Client: What is the target, and where does the binder sit?

Consultant: It is a bacterial J domain-containing protein, possibly just one domain of it. The binder, a nanobody, covers a mostly helical surface and a loop near the N-terminus. The structures and outcomes here are computed predictions, with no binding measurements behind them.

Client: These are the sequences, numbered sequentially without an antibody scheme.

Target: MDHFEVFGLPRRLGIDAAELQRAFYELSRRSHPDFHQAAPPERQAEILEASARLNAAYRVLRDPIARVEYLVRLEEGRDTKEGATVKPKAPPELL

Starting binder: QVQLVESGGGLVQPGRSLRLSCAASGYTLSDDANAWYRQAPGKQRELVASITLSGNTNYADSVKGRFTISRDNGKNTVYLQMNSLKPEDTAVYYCNVRLMNYWGQGTQVTVSS

Computed backbone of the complex, before any changes:
């Protein structure tokens, strides 16, 4: 899962910064561990992983320079078979 | 606990339409971005359509103008309207909740004369 996919955004430089910030804020509130302490441990672990993905994605995409560098690396990985893949691949059948 | 159940697949002739549904339980779909993926035999799973928290939509080039993703928050359901179906659209279609990375079991779509 690449950082654009975390937000459901297309892979491009032109993204609405205000929309990105609002999405990050709302997702952060929904995935905050303090609001899920009563959830089963497995669900709490999923929330921690989601929160980590969200923060990493936002750190890159909020910064136009980091976003450009990230997008270049995605395109280099698409043109080569390098292990620097960023697309999520989690078909249920492989579980 | 969290369950995503796709439905609405089937066998149809080229040029026809189908509407896929993904009903969620144990999770509110509007709390995350949602997506439809597809996987044809012998191929990797590919993104077809996505919808953001604010309702903005994005599509793979191969389906633009033919497919429409939408969400009904009252039914906790996300849809994929598939028009002008082609044999190349034959695949298992999966719904996905993006940030939490939840997947459905998939529904088969077969486009053949």

If we make p.Met100Tyr in CDR3, do we lose affinity?

Consultant: No, we are predicted to gain it. Methionine lies against the target's Glu46 and Ile47; tyrosine also reaches Arg43 and Ala50, so its broad ring probably covers this helix better. Elsewhere, binder Ala33 picks up target Phe7, and binder Thr52 and Asn56 settle against target Glu19. This becomes the template, our best design so far.

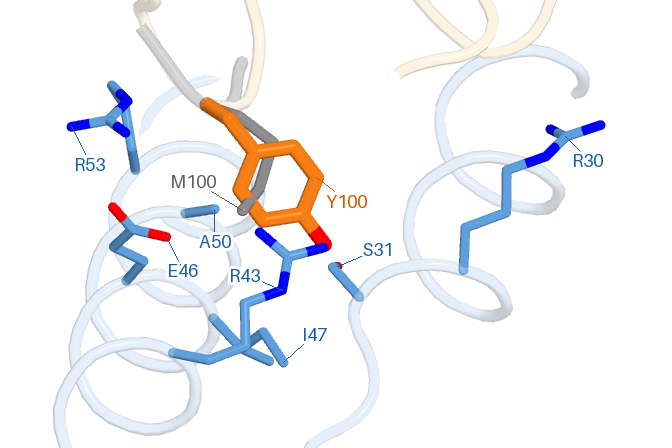
The p.Met100Tyr change, old side chain gray and new orange, with target Arg43, Glu46, Ile47 and Ala50 in blue. The close-ups each come from a single predicted structure, whose polar contacts are dashed; the text goes by what most predictions agree on, which may be fewer bonds.

Client: Should I expect p.Ser54Asn/p.Leu99Gln to boost binding?

Consultant: No, expect a decline. In CDR2, Asn54 loses serine's hydrogen bond to target Glu19. In CDR3, Gln99 adds hydrogen bonds to target Ser31 and the Leu27 backbone, but gives up leucine's nonpolar contacts with Ala50 and Leu54. Either loss could be responsible.

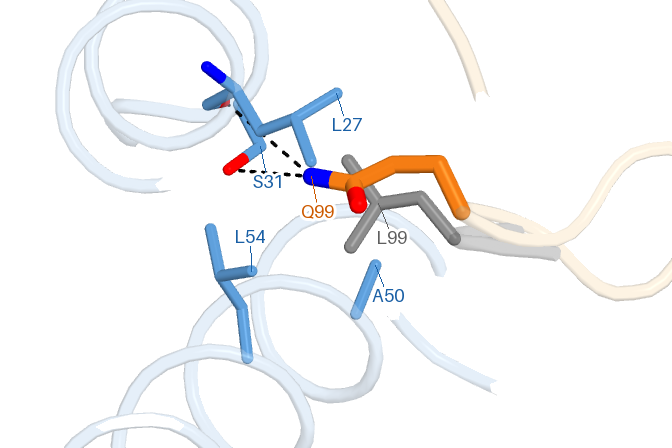
The p.Leu99Gln change beside target Leu27, Ser31, Ala50 and Leu54.

Client: Tell me whether p.Thr52Ser/p.Tyr100Ser binds better or worse than the template.

Consultant: Much worse, by prediction, and no reliable binding arrangement emerges. Thr52 in CDR2 touches target Gly8 and Glu19, while Tyr100 spans the helix. Shrinking both probably removes needed packing, though their effects cannot be separated.

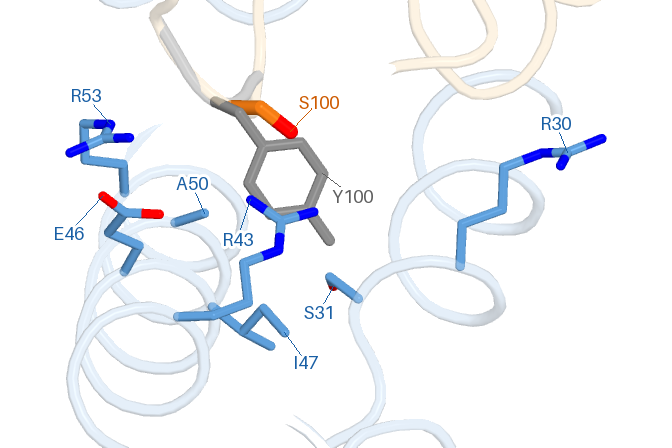
The p.Tyr100Ser change near target Arg43, Glu46, Ile47 and Ala50.

Client: Describe the change in predicted affinity from p.Asp31Trp.

Consultant: Predicted affinity falls. Asp31 in CDR1 forms a salt bridge with target Arg30. Tryptophan still rests against that arginine but cannot pair with its charge, the likely cost. Binder Thr52 also loses its packing against target Gly8 and Glu19.

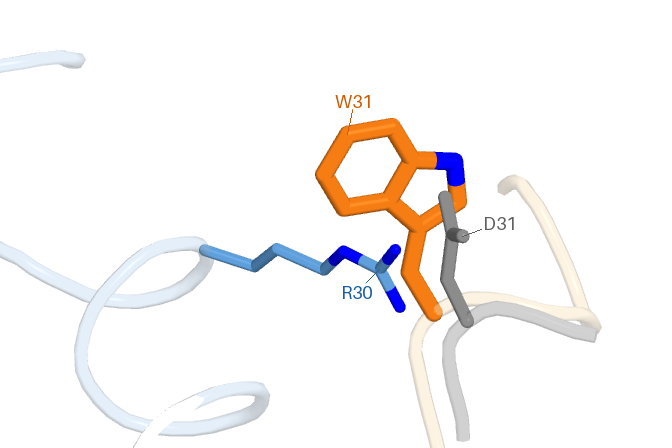
The p.Asp31Trp change beside target Arg30.

Client: Is p.Ala33Met/p.Asn58Asp a downgrade from the template?

Consultant: Yes, a large predicted downgrade, with the binder's placement uncertain. Ala33 in CDR1 meets target Phe7, and Asn58 in CDR2 meets Pro10. Methionine may crowd the first site, or the new charge may suit the second poorly.

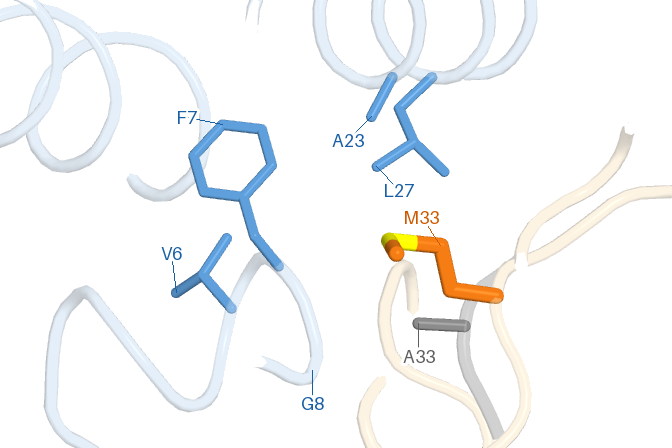
The p.Ala33Met change near target Val6, Phe7 and Gly8.

Client: Does p.Tyr100Asp reduce affinity?

Consultant: Yes, predicted affinity drops sharply, and the complex cannot be modelled with confidence. Aspartate would remove the ring from target Ile47 and Ala50 and put negative charge near Glu46, both plausible penalties.

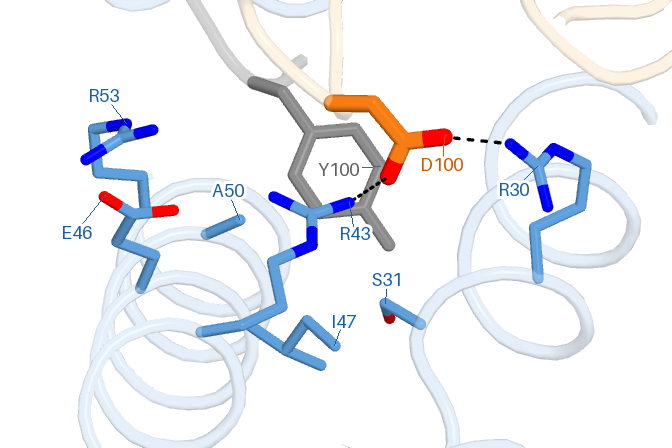
The p.Tyr100Asp change near target Glu46, Ile47 and Ala50.

Client: If we make p.Asp31Glu, do we lose affinity?

Consultant: No, predicted affinity is kept. Glutamate preserves the packing and salt bridge with target Arg30, suggesting that charge matters more here than length. The template keeps aspartate.

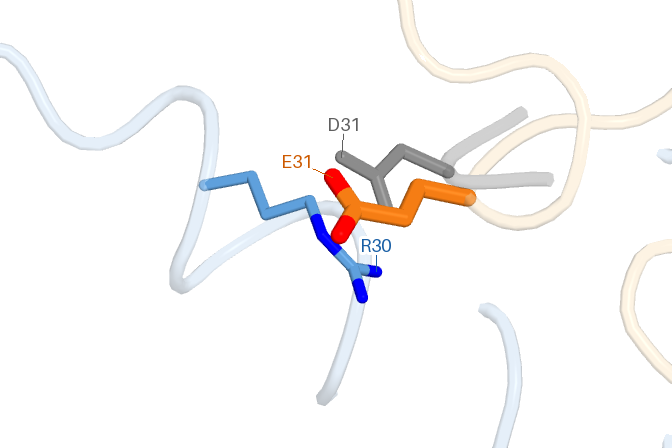
The p.Asp31Glu change beside target Arg30.

Client: Should I expect p.Ser54Thr/p.Tyr100Arg to boost binding?

Consultant: No, expect a decline, with no dependable model of the new contacts. Threonine adds a branch where serine hydrogen-bonds to target Glu19. Arginine replaces the ring with a positive charge near target Arg43. Either might interfere.

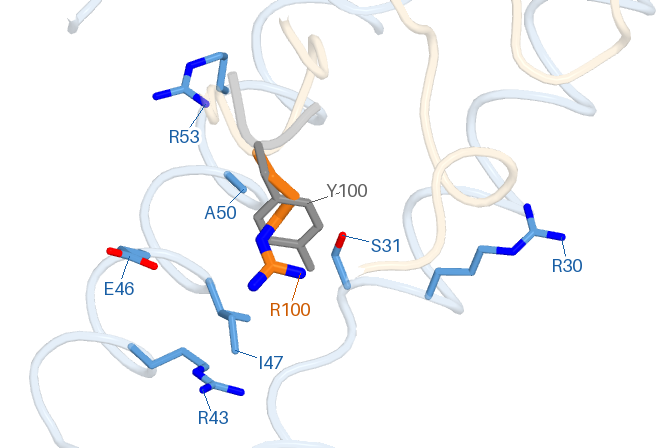
The p.Tyr100Arg change near target Arg43, Glu46 and Ile47.

Client: Does p.Arg98Leu leave binding better or worse than the template?

Consultant: Neither; predicted binding is about equal. Arg98 in CDR3 touches target Met1, Glu5 and Val6 and hydrogen-bonds to the Glu5 backbone. Leucine keeps only the packing against Met1 and Glu5, and binder Ala33 loses target Phe7. The positive charge therefore seems dispensable, though the template retains it.

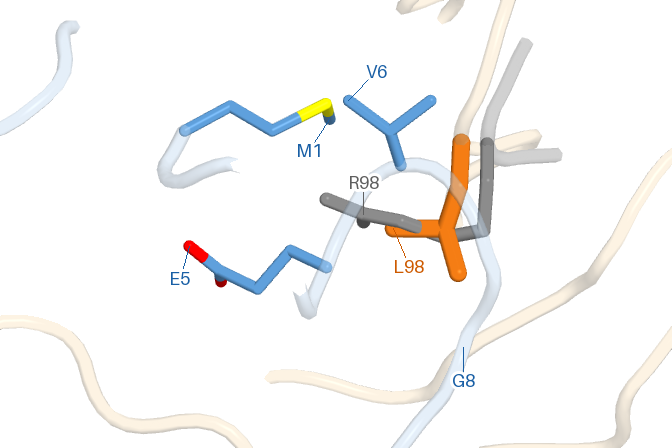
The p.Arg98Leu change beside target Met1, Glu5 and Val6.

Client: Describe what p.Tyr102Ser does to predicted affinity.

Consultant: It falls steeply, and the binder has no convincing placement. Tyr102 in CDR3 hydrogen-bonds to target Arg43 and Glu46 and leans on the latter. Serine also has a hydroxyl, but is probably too short to reach them.

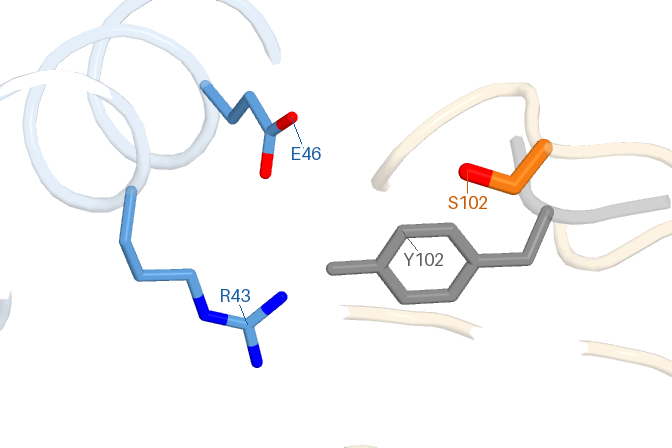
The p.Tyr102Ser change near target Arg43 and Glu46.

Client: Should p.Ala33Ser be considered a downgrade?

Consultant: Yes, a predicted downgrade. Serine trades alanine's packing against target Phe7 for a hydrogen bond to that residue's backbone. The bond may not repay the cost of taking a hydroxyl out of water.

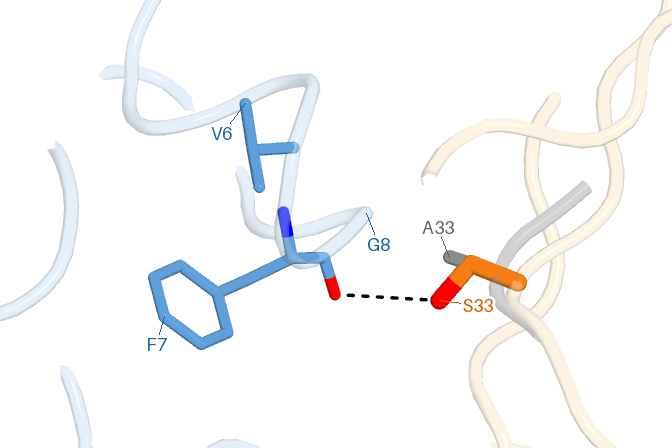
The p.Ala33Ser change beside target Phe7.

Client: Does p.Asp31Asn/p.Ser50Met reduce affinity?

Consultant: Yes, affinity seems to decrease in the prediction, which leaves the new contacts uncertain. Asparagine lacks the charge that pairs with target Arg30. Methionine in CDR2 lacks the hydroxyl with which Ser50 bonds to the target's Gly8 backbone. Both could contribute.

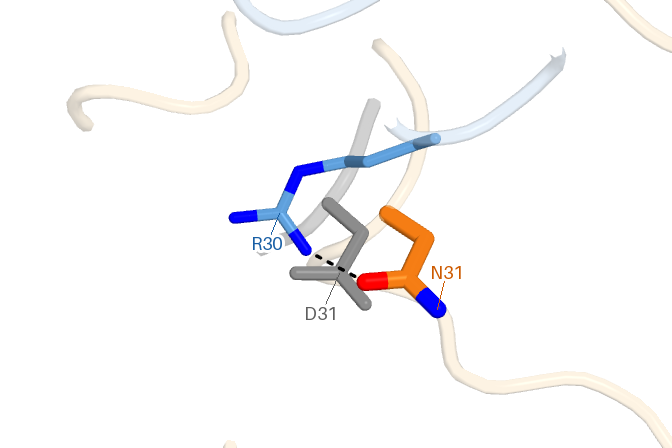
The p.Asp31Asn change near target Arg30.

Client: If we make p.Leu99Ile, do we lose affinity?

Consultant: Yes, predicted affinity falls, and the binding geometry becomes doubtful. Leucine nestles among target Leu27, Ala50 and Leu54, while its backbone hydrogen-bonds to Arg53. Isoleucine is similarly hydrophobic but branches nearer the backbone, so shape probably matters.

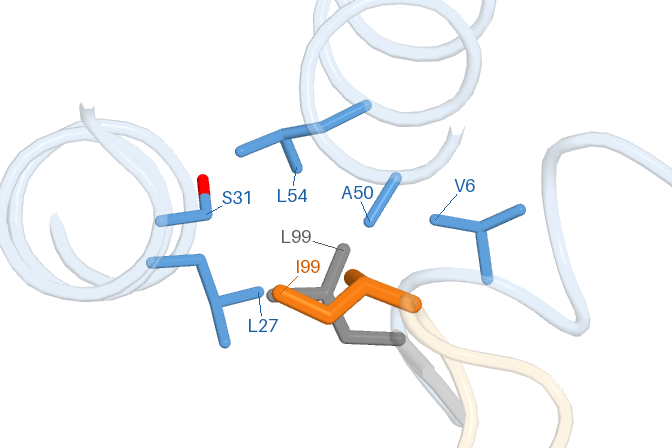
The p.Leu99Ile change near target Leu27, Ala50 and Leu54.

Client: Should I expect p.Asn56Ser/p.Arg98Gln to boost binding?

Consultant: Yes, a boost is predicted. Ser56 in CDR2 keeps asparagine's hydrogen bond to target Glu19, though not its packing. Gln98 retains arginine's contacts with target Met1, Glu5 and Val6, including the backbone hydrogen bond. These contacts do not explain the gain, and neither change can be credited alone. Both join the template.

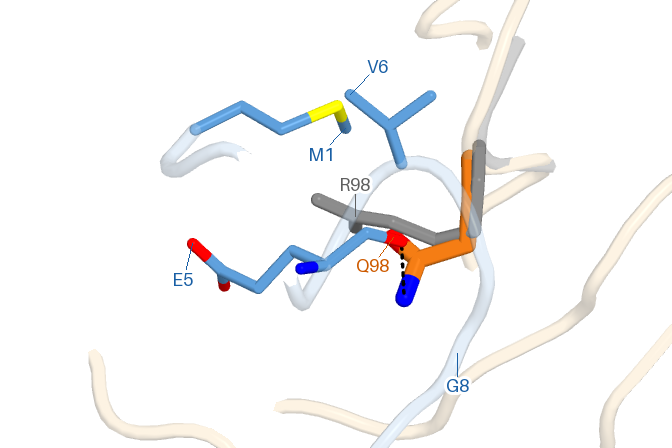
The p.Arg98Gln change beside target Met1, Glu5 and Val6.

Client: Tell me whether p.Asn96Ser binds better or worse than this template.

Consultant: Far better, by prediction. Asn96 in CDR3 only grazes target Met1, serine makes no lasting target contact, and binder Asn101 loses its packing against Met1. The smaller residue might help the loop settle, but the contacts offer no explanation. The template takes this change.

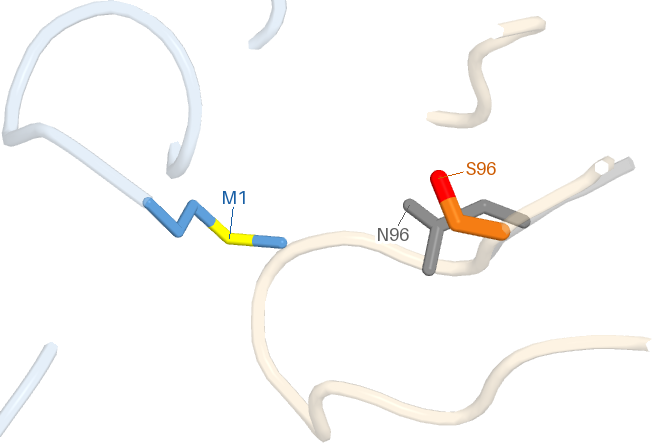
The p.Asn96Ser change near target Met1.

Client: Describe the effect of p.Asp31Phe/p.Asp32Met on predicted affinity.

Consultant: It falls a long way. Phe31 touches target Arg30 without the salt bridge. Its CDR1 neighbor Asp32 only brushes target Val6 and Leu27, and methionine brushes just Leu27. Binder Gln98 also loses target Val6. The lost charge pair fits earlier results, but Met32 may share the blame.

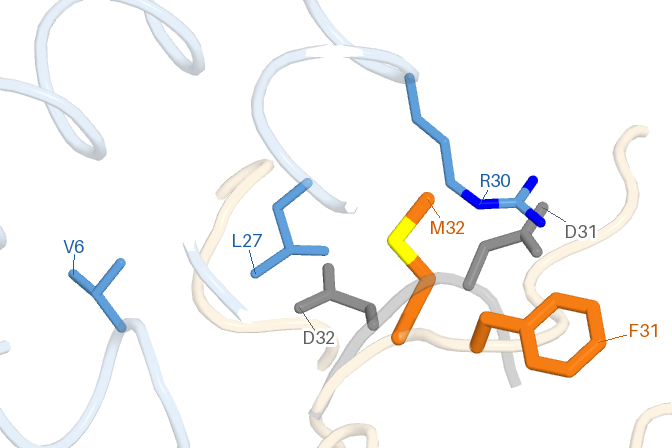
The p.Asp31Phe/p.Asp32Met changes near target Val6, Leu27 and Arg30.

Client: Is p.Asn101Asp a downgrade?

Consultant: No, essentially a lateral move in predicted binding. Either side chain at this CDR3 position only skims target Met1 and Arg53, which may be why the charge matters little. The template stays.

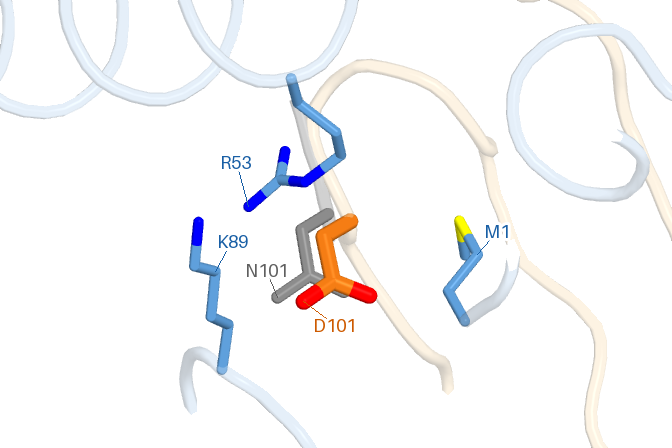
The p.Asn101Asp change near target Met1 and Arg53.

Client: Which design is best overall?

Consultant: The one carrying p.Asn56Ser/p.Asn96Ser/p.Arg98Gln/p.Met100Tyr. Its interface is confidently modelled, and it is predicted to bind far better than the starting nanobody.

Its sequence: QVQLVESGGGLVQPGRSLRLSCAASGYTLSDDANAWYRQAPGKQRELVASITLSGSTNYADSVKGRFTISRDNGKNTVYLQMNSLKPEDTAVYYCSVQLYNYWGQGTQVTVSS

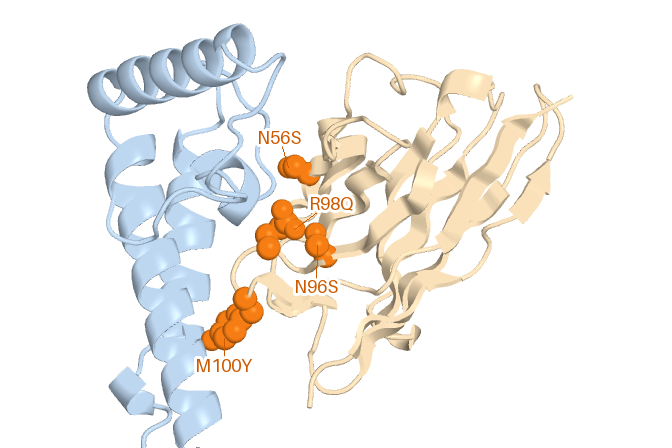
The final complex, target pale blue and binder pale orange, with changed side chains as orange spheres.

Client: What does this target want from a binder?

Consultant: In CDR3, the predictions favor Leu99 against target Leu27, Ala50 and Leu54, and two tyrosines. In the final model, Tyr100 covers target Ile47 and Ala50 and hydrogen-bonds to Ser31, while Tyr102 bonds to Glu46. They also favor serine at binder position 96, for unclear reasons; position 98 needs no charge, and position 101 accepts one.

In CDR1, they favor an acid at 31 facing target Arg30 and a small nonpolar residue at 33 against Phe7. In CDR2, the best design uses small hydroxyl side chains, Ser50 for the target's Gly8 backbone and Thr52, Ser54 and Ser56 for Glu19, though these were changed only in combinations.

The predictions argue against neutralizing binder position 31, making 33 polar, swapping Leu99 for isoleucine, or replacing either tyrosine with a short polar or acidic residue.